The target is the ferredoxin-type protein NapF from Pseudomonadota, with the sequence: MQFLRGDFNGKETPLRPPWAIAESLFTEICTNCGECISHCPTHIIKSARANFPVIDFSSGECLFCEQCVDVCKPQALLKSRAETPWAIKASINETTCIAYQGVECRSCFDPCEARAIQMPPRLGGISVPVLNSNDCTGCGACFSLCPVQAITMKHLSAIQ

The starting binder is a nanobody (VHH) of 122 residues: EVQLVESGGGLVQPGGSLRLSCAASGFTFSGHGMSWVRQAPGKGLEWIGRIFRHGIIIYNPSLKSLVTISRDNSKNTLYLQMNSLRAEDTATYYCARQIRPWLLYDIDNYIWGQGTTVTVSS

Modelled complex:
């Protein structure tokens, strides 16, 4: 049974390392060699289904250091002139986020180098994080630092 | 205003050592990756290495055995230790702050210091 769930929404598209070629080609080109896993300095690349690599942001963030691309001999990870490493974005669950519950928190704002997360002034004195997905690099720095796991890392199409 | 000021350059004999410093101001130093780059006379830019905000360091493989990059976030200072210097290490040495995290070899993706000159000569 290959198709127990529809893949139409992109919900089940795995999070591949940065600069991965299109998913339909990735599983044909990747040799499951594990070199990207062993060379990731933050250890966020894990072996998953059929020994293909996936990103797990629970252990850290992507530095965009290109180490995984450099060691990918079959070129399943291939940097293009387009310069965007992936379509992964963060999103904030406002129901889970303690700032939306009135607890002062800046845990996702402080590490956001792209400044995709802002803390605008708000009536009542407690600022809440507001994420602009257009500015988000998908680095995952905010994910591991959220004390209540309110951050989700998904492909942009899956977020919408 | 972002400023990066290198120091510690000068004349050194072959086999000698130097420690270069880069004093940073005008931004939150601890939150940014920093790089060292050099340019020998009449040559292009040569990337030495970078240190990320978590202290992870990625070196140019050809220079890895010759240099050590470090940072002191309490002093807003980036360091380059160079040992066993050779005449071909004569260059202007620059520190640079990365602007976007993934354009690593694009010179427009960096804020550059003024440079400090190292001359290795008998």
């Amino acid at each position: 049974m290959q198709f127990l769930r529809g893949d139409f929404n992109g919900k089940e598209t795995p999070l591949r390392p940065p600069w991965a070629i299109a998913e339909s080609l990735f599983t044909e080109i990747c040799t499951n060699c594990g070199e990207c896993i062993s060379h990731c300095p933050t250890h966020i690349i894990k072996s998953a289904r059929a020994n293909f690599p996936v990103i797990d942001f629970s252990s850290g963030e992507c530095l965009f250091c290109e180490q995984c691309v450099d060691v990918c001999k079959p070129q399943a990870l291939l940097k293009s002139r387009a310069e965007t490493p992936w379509a992964i974005k963060a999103s904030i669950n406002e129901t889970t986020c303690i700032a939306y519950q009135g607890v002062e928190c800046r845990s996702c704002f402080d590490p956001c180098e792209a400044r995709a997360i802002q803390m605008p002034p708000r009536l009542g004195g407690i600022s809440v994080p507001v994420l602009n997905s257009n500015d988000c690099t998908g680095c995952g720095a905010c994910f591991s630092l959220c004390p209540v796991q309110a951050i989700t890392m998904k492909h942009l199409s899956a977020i919408q | 205003e972002v400023q990066l000021v290198e120091s510690g350059g000068g004349l050194v004999q072959p086999g000698g050592s130097l420690r270069l410093s880069c004093a940073a101001s005008g931004f939150t130093f601890s939150g940014h990756g920093m790089s060292w780059v050099r340019q020998a006379p009449g040559k292009g830019l040569e990337w030495i290495g970078r240190i990320f905000r978590h202290g992870i360091i990625i070196y140019n493989p050809s220079l890895k055995s010759l240099v050590t990059i470090s940072r002191d976030n309490s002093k807003n200072t980036l360091y380059l230790q160079m040992n066993s210097l050779r005449a071909e290490d004569t260059a202007t040495y620059y520190c640079a702050r990365q602007i976007r995290p993934w354009l690593l070899y694009d010179i427009d993706n960096y804020i550059w210091g003024q440079g400090t000159t190292v001359t290795v000569s008998s």

The site consists mostly of NapF loops, where a hydrophobic patch around Leu63, Phe64 and Cys65 is flanked by acidic residues. In the starting design, the binder's CDR2 loop covers NapF Pro41, Glu61, Leu63 and Gln67, while CDR3 reaches Phe64, Cys65 and the surface around Trp19 and Pro85. All structures and binding effects described here are predicted by computation, and none is measured. Numbering runs sequentially along each chain and follows no antibody scheme. Each candidate is built from, and compared with, the best design so far, called the incumbent.

The first candidate changes binder phenylalanine 52 to tyrosine, at a CDR2 position that rests against NapF Leu63. Predicted binding is stronger, and the candidate becomes the incumbent. Tyr52 keeps the Leu63 contact, and binder Ile58 now meets NapF Pro41. The added hydroxyl has no evident hydrogen-bonding partner, so the gain may reflect a subtle change in how the loop sits.

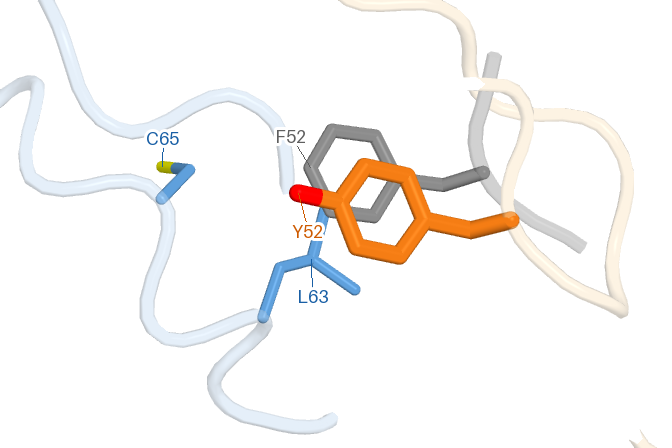
Binder phenylalanine 52 to tyrosine, with the old side chain in gray, the new one in orange, and NapF Leu63 and Cys65 in blue. Only one of the repeated predictions is pictured each time, with dashes for its possible hydrogen bonds; the description keeps to bonds found in a majority of the models.

The next candidate combines arginine 50 to methionine with tyrosine 52 to tryptophan. Arg50 has no steady partner on the target, while Tyr52 lies on NapF Leu63. Predicted binding is about the same, and the incumbent stays. Met50 also lacks a partner, but Trp52 spans NapF Leu63 and Cys65. Among other shifts, NapF Glu113 gains a salt bridge to binder Arg53 and loses a hydrogen bond to the backbone of binder Gly33. The larger ring appears to fit, with gains and losses perhaps cancelling.

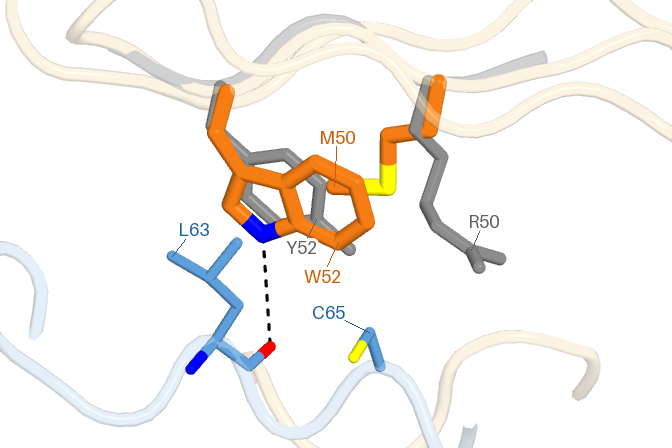
Tyrosine 52 to tryptophan and arginine 50 to methionine, with NapF Leu63 and Cys65.

Histidine 32 to leucine, in CDR1, is then paired with arginine 50 to tyrosine. His32 only grazes NapF Glu113, and Arg50 makes no lasting contact. Predicted binding is much weaker, so neither replacement is kept. The binder can no longer be placed reliably on the target, which leaves no contacts to explain the loss or assign it to either change.

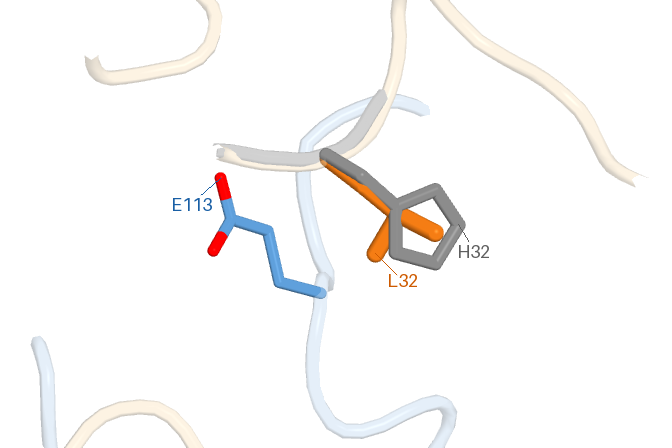
Histidine 32 to leucine, beside NapF Glu113.

In CDR3, proline 101 to alanine accompanies leucine 103 to tryptophan. Pro101 sits against NapF Phe64, whereas Leu103 has no consistent contact. The pair leaves predicted binding essentially unchanged and is not adopted. Trp103 reaches NapF Lys79, but Ala101 only skims the surface, and binder Trp102 loses its contact with NapF Trp19 and its backbone hydrogen bond to Lys79. New packing may simply offset a looser fit nearby.

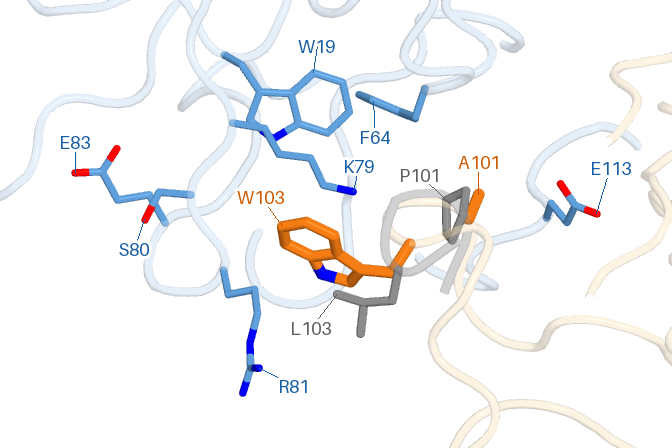
Leucine 103 to tryptophan and proline 101 to alanine, with NapF residues including Trp19, Phe64 and Lys79.

Arginine 53 to leucine alters a CDR2 residue that forms a salt bridge with NapF Glu61, lies against Pro111 and hydrogen-bonds to that proline's backbone. Predicted binding holds level, and the incumbent remains. Leu53 contacts NapF Pro111 and Glu113, while some CDR3 contacts lapse. The salt bridge therefore seems dispensable, at least when nonpolar packing takes its place.

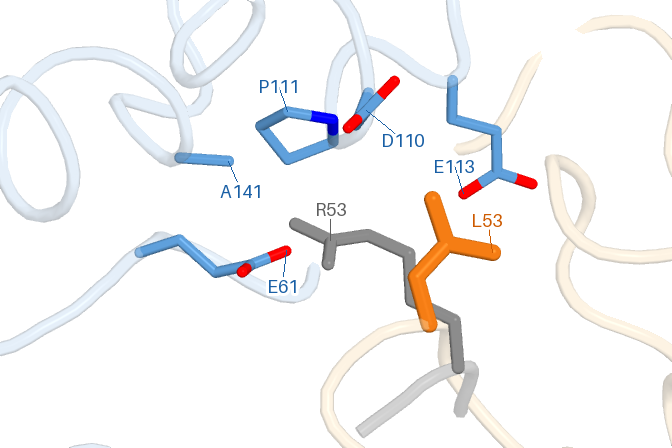
Arginine 53 to leucine, near NapF Glu61, Pro111 and Glu113.

Glycine 31 to tryptophan puts a large ring at a CDR1 position that only brushes NapF Glu113. There is no appreciable change in predicted binding, and glycine is retained. Trp31 lies against NapF Asp110 and Pro111, while binder Ile58 leaves NapF Pro41. Extra contact in this region apparently brings little net benefit.

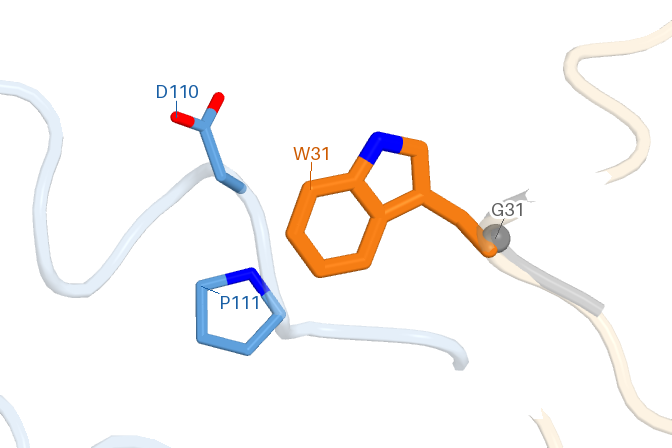
Glycine 31 to tryptophan, with NapF Asp110 and Pro111.

The same position, with its marginal approach to NapF Glu113, next undergoes the replacement glycine 31 to histidine. Predicted binding again matches that of the incumbent, which stays. His31 touches NapF Asp110 without disturbing other contacts. Taken with the tryptophan result, this suggests a peripheral position that has room for a side chain but little need of one.

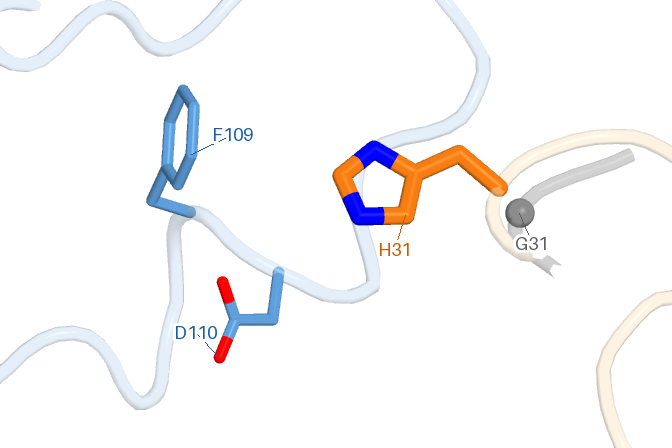
Glycine 31 to histidine, with NapF Phe109 and Asp110.

Arginine 53 to aspartate reverses the charge of the binder residue that engages NapF Glu61 and Pro111. Predicted binding is far weaker, and the candidate is set aside. No dependable model of the complex emerges. Since leucine is tolerated here, losing the salt bridge is unlikely to be the whole cause, and repulsion from NapF Glu61 and Glu113 is the more plausible one.

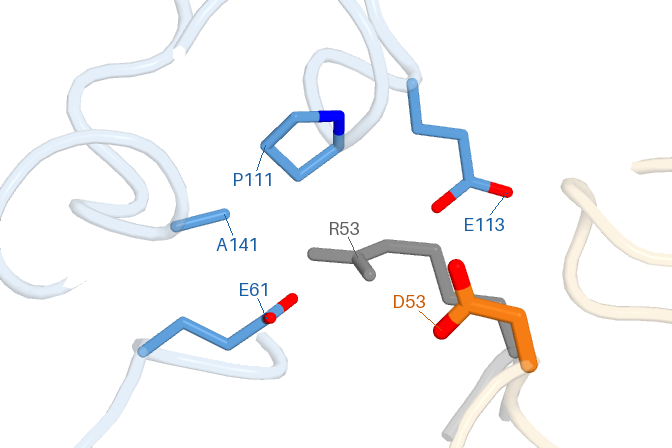
Arginine 53 to aspartate, near NapF Glu61, Pro111 and Glu113.

Another candidate joins tyrosine 52 to proline with isoleucine 58 to tyrosine, at CDR2 positions that touch NapF Leu63 and Pro41, respectively. The result is much weaker predicted binding, and the incumbent stands. The binder's placement becomes uncertain. Proline removes an aromatic ring and restricts the backbone, and tyrosine may crowd position 58, but their effects cannot be separated.

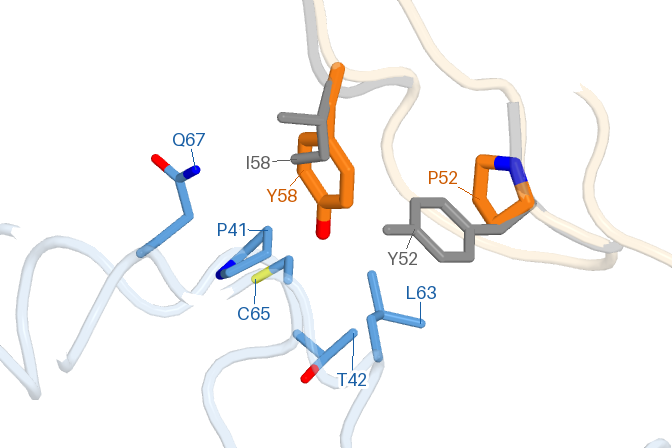
Isoleucine 58 to tyrosine and tyrosine 52 to proline, laid onto the earlier design's pose, with NapF Pro41, Leu63, Cys65 and Gln67.

Histidine 54 to isoleucine, in CDR2, comes together with tyrosine 105 to arginine, in CDR3. His54 rests on NapF Leu63, and Tyr105 makes only glancing contact with NapF Glu66. Predicted binding is much stronger, and both replacements pass into the new incumbent. Ile54 stays on Leu63, Arg105 forms salt bridges with NapF Glu66 and Asp70, and binder Tyr52 extends to NapF Cys65. An aliphatic side chain plausibly suits the leucine, as a positive charge suits the acidic flank, although neither change is tested alone.

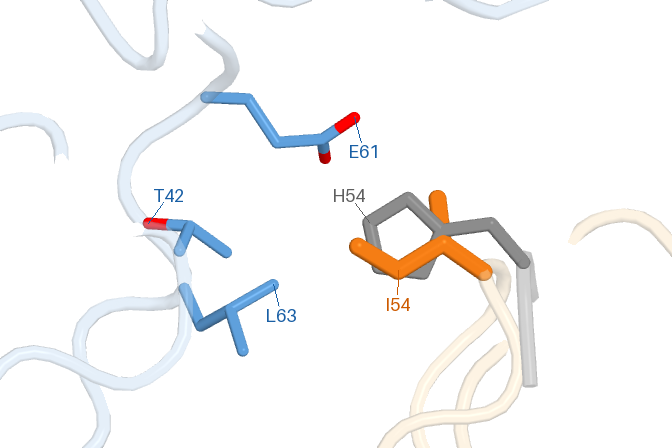
Histidine 54 to isoleucine, with NapF Thr42, Glu61 and Leu63.

On this background, arginine 53 to glutamate replaces a residue that still pairs with NapF Glu61 and leans on Pro111. Predicted binding weakens sharply, so arginine stays. Glu53 lies close to the like charges of NapF Glu61 and Glu113, and binder Tyr52 and Ile58 lose NapF Cys65 and Gln67, respectively. This supports the inference drawn from aspartate, that position 53 can do without a positive charge but accommodates a negative one poorly.

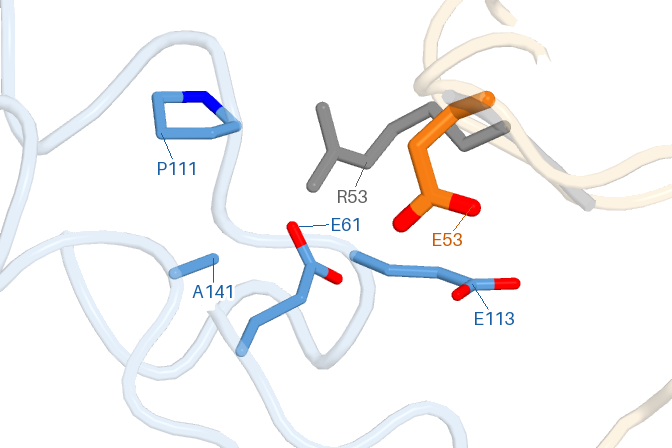
Arginine 53 to glutamate, near NapF Glu61, Pro111 and Glu113.

Tyrosine 52 to arginine is combined with proline 101 to leucine. Tyr52 covers NapF Leu63 and Cys65, and Pro101 meets NapF Phe64. This candidate is predicted to bind far more weakly and is dropped. Arg52 forms salt bridges with NapF Glu61 and Glu113, and Leu101 contacts Glu113 and Ala114. However, binder Arg53 loses Glu61 and Pro111, and binder Ile54 comes off Leu63. The new pairings seem to come at the expense of the existing fit, though either replacement could be responsible.

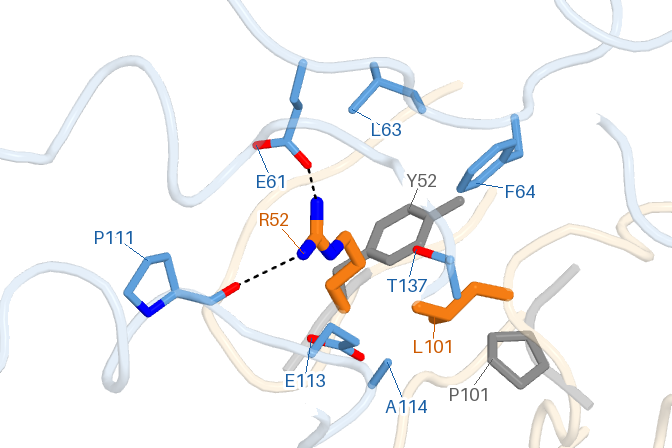
Tyrosine 52 to arginine and proline 101 to leucine, with the old binder laid onto the new pose, among NapF Glu61, Leu63, Phe64 and Glu113.

Histidine 32 to tyrosine enlarges a CDR1 ring that lightly touches NapF Glu113. Predicted binding is comparable, and histidine is kept. Tyr32 settles more fully against Glu113 while other contacts persist, which suggests that closer packing on this glutamate is worth little.

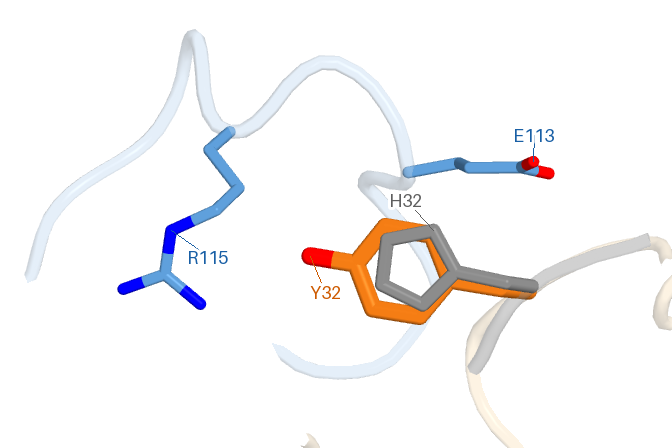
Histidine 32 to tyrosine, with NapF Glu113 and Arg115.

Tryptophan 102 to glycine removes a CDR3 side chain that contacts NapF Trp19, Phe64, Thr84, Pro85 and Thr137, at a position whose backbone hydrogen-bonds to Lys79. Predicted binding is far weaker, and the replacement is rejected. The complex cannot be modelled with confidence. The likely cause is the loss of a ring that fills this largely nonpolar pocket, perhaps compounded by the flexibility of glycine.

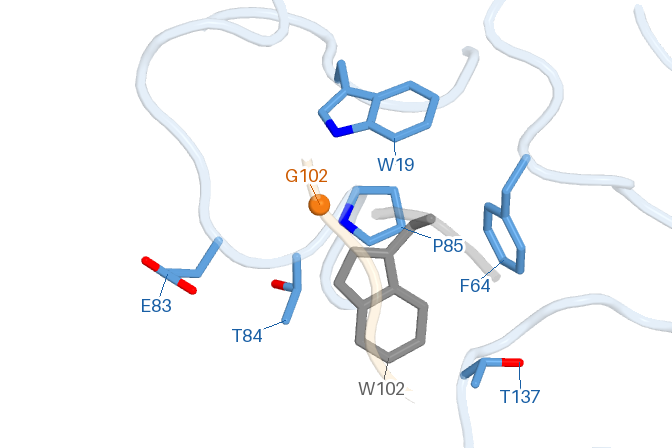
Tryptophan 102 to glycine, laid onto the earlier design's pose, with NapF Trp19, Phe64, Pro85 and Thr137.

Tyrosine 52 to valine places a small, branched side chain where the binder's ring spans NapF Leu63 and Cys65. A large fall in predicted binding follows, and tyrosine remains. Val52 still touches Leu63 but not Cys65, while binder Ile54 and Ile58 lose NapF Leu63 and Gln67. A new hydrogen bond from binder Arg50 to the Leu63 backbone does not make up the difference. Hydrophobicity alone thus seems insufficient, and a broad ring may help to seat the rest of CDR2.

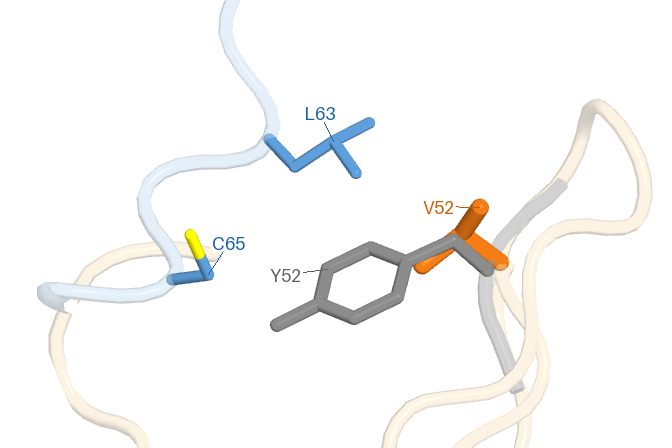
Tyrosine 52 to valine, with NapF Leu63 and Cys65.

Tryptophan 102 to tyrosine is paired with leucine 103 to glycine. Trp102 occupies the pocket lined by NapF Trp19, Phe64 and Pro85, and Leu103 scarcely reaches NapF Lys79. Predicted binding is stronger, making this candidate the incumbent. Tyr102 keeps the pocket contacts without the backbone hydrogen bond to Lys79, and Gly103 remains marginal. Binder Pro101 gains NapF Glu113 and Ala114, and binder Ile58 gains NapF Cys65. A smaller ring beside a flexible glycine may let the loop settle more closely, but the credit belongs to the pair.

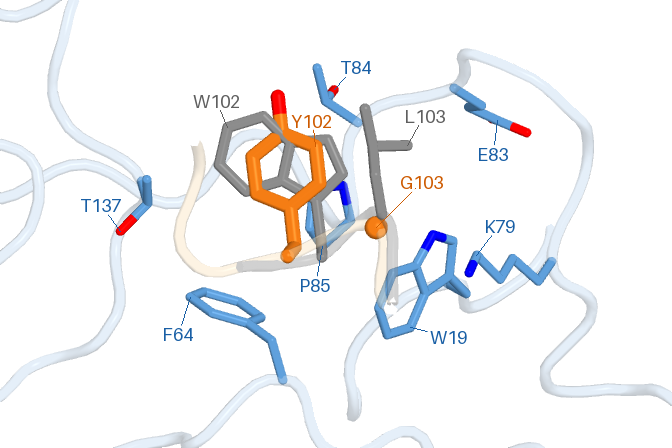
Tryptophan 102 to tyrosine and leucine 103 to glycine, with NapF residues including Trp19, Phe64, Lys79 and Pro85.

This candidate is the best of the series, with much stronger predicted binding than the starting design and a confidently modelled interface. It carries the replacements that give Tyr52, Ile54, Tyr102, Gly103 and Arg105.

Its sequence is: EVQLVESGGGLVQPGGSLRLSCAASGFTFSGHGMSWVRQAPGKGLEWIGRIYRIGIIIYNPSLKSLVTISRDNSKNTLYLQMNSLRAEDTATYYCARQIRPYGLRDIDNYIWGQGTTVTVSS

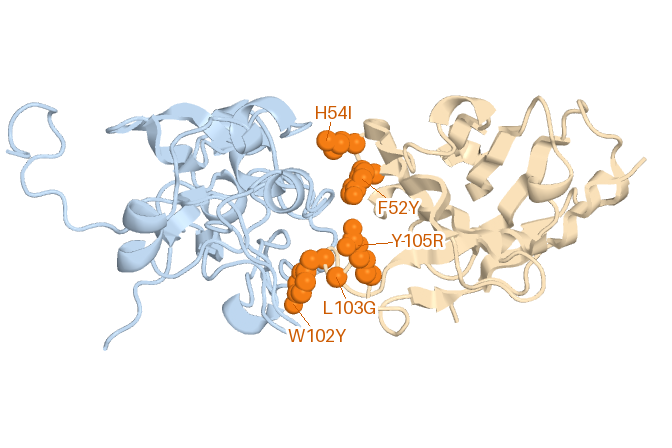
The whole final complex, with NapF in pale blue, the binder in pale orange, and side chains that differ from the start as orange spheres.

The predictions favor a binder with aromatic rings at positions 52 and 102. At 52, over NapF Leu63 and Cys65, tyrosine is preferred to phenylalanine, and tryptophan appears tolerated. At 102, tyrosine or tryptophan fills the pocket formed by NapF Trp19, Phe64, Thr84, Pro85 and Thr137, with the best result from Tyr102 beside Gly103. Nonpolar binder residues Ile54, Ile56, Ile58 and Leu104 complete the cover around NapF Leu63 and Cys65.

Near the target's acidic residues, the predictions favor positive or neutral side chains. Binder position 53 accepts arginine or leucine. Arg105 is favored in combination with Ile54, although its salt bridges are not among the steady contacts of the final model. Larger side chains at 31, or tyrosine at 32, add contact without improving predicted binding. The changes to avoid are an acidic residue at 53, valine at 52 and glycine at 102, along with the pairs Leu32 with Tyr50, Pro52 with Tyr58, and Arg52 with Leu101.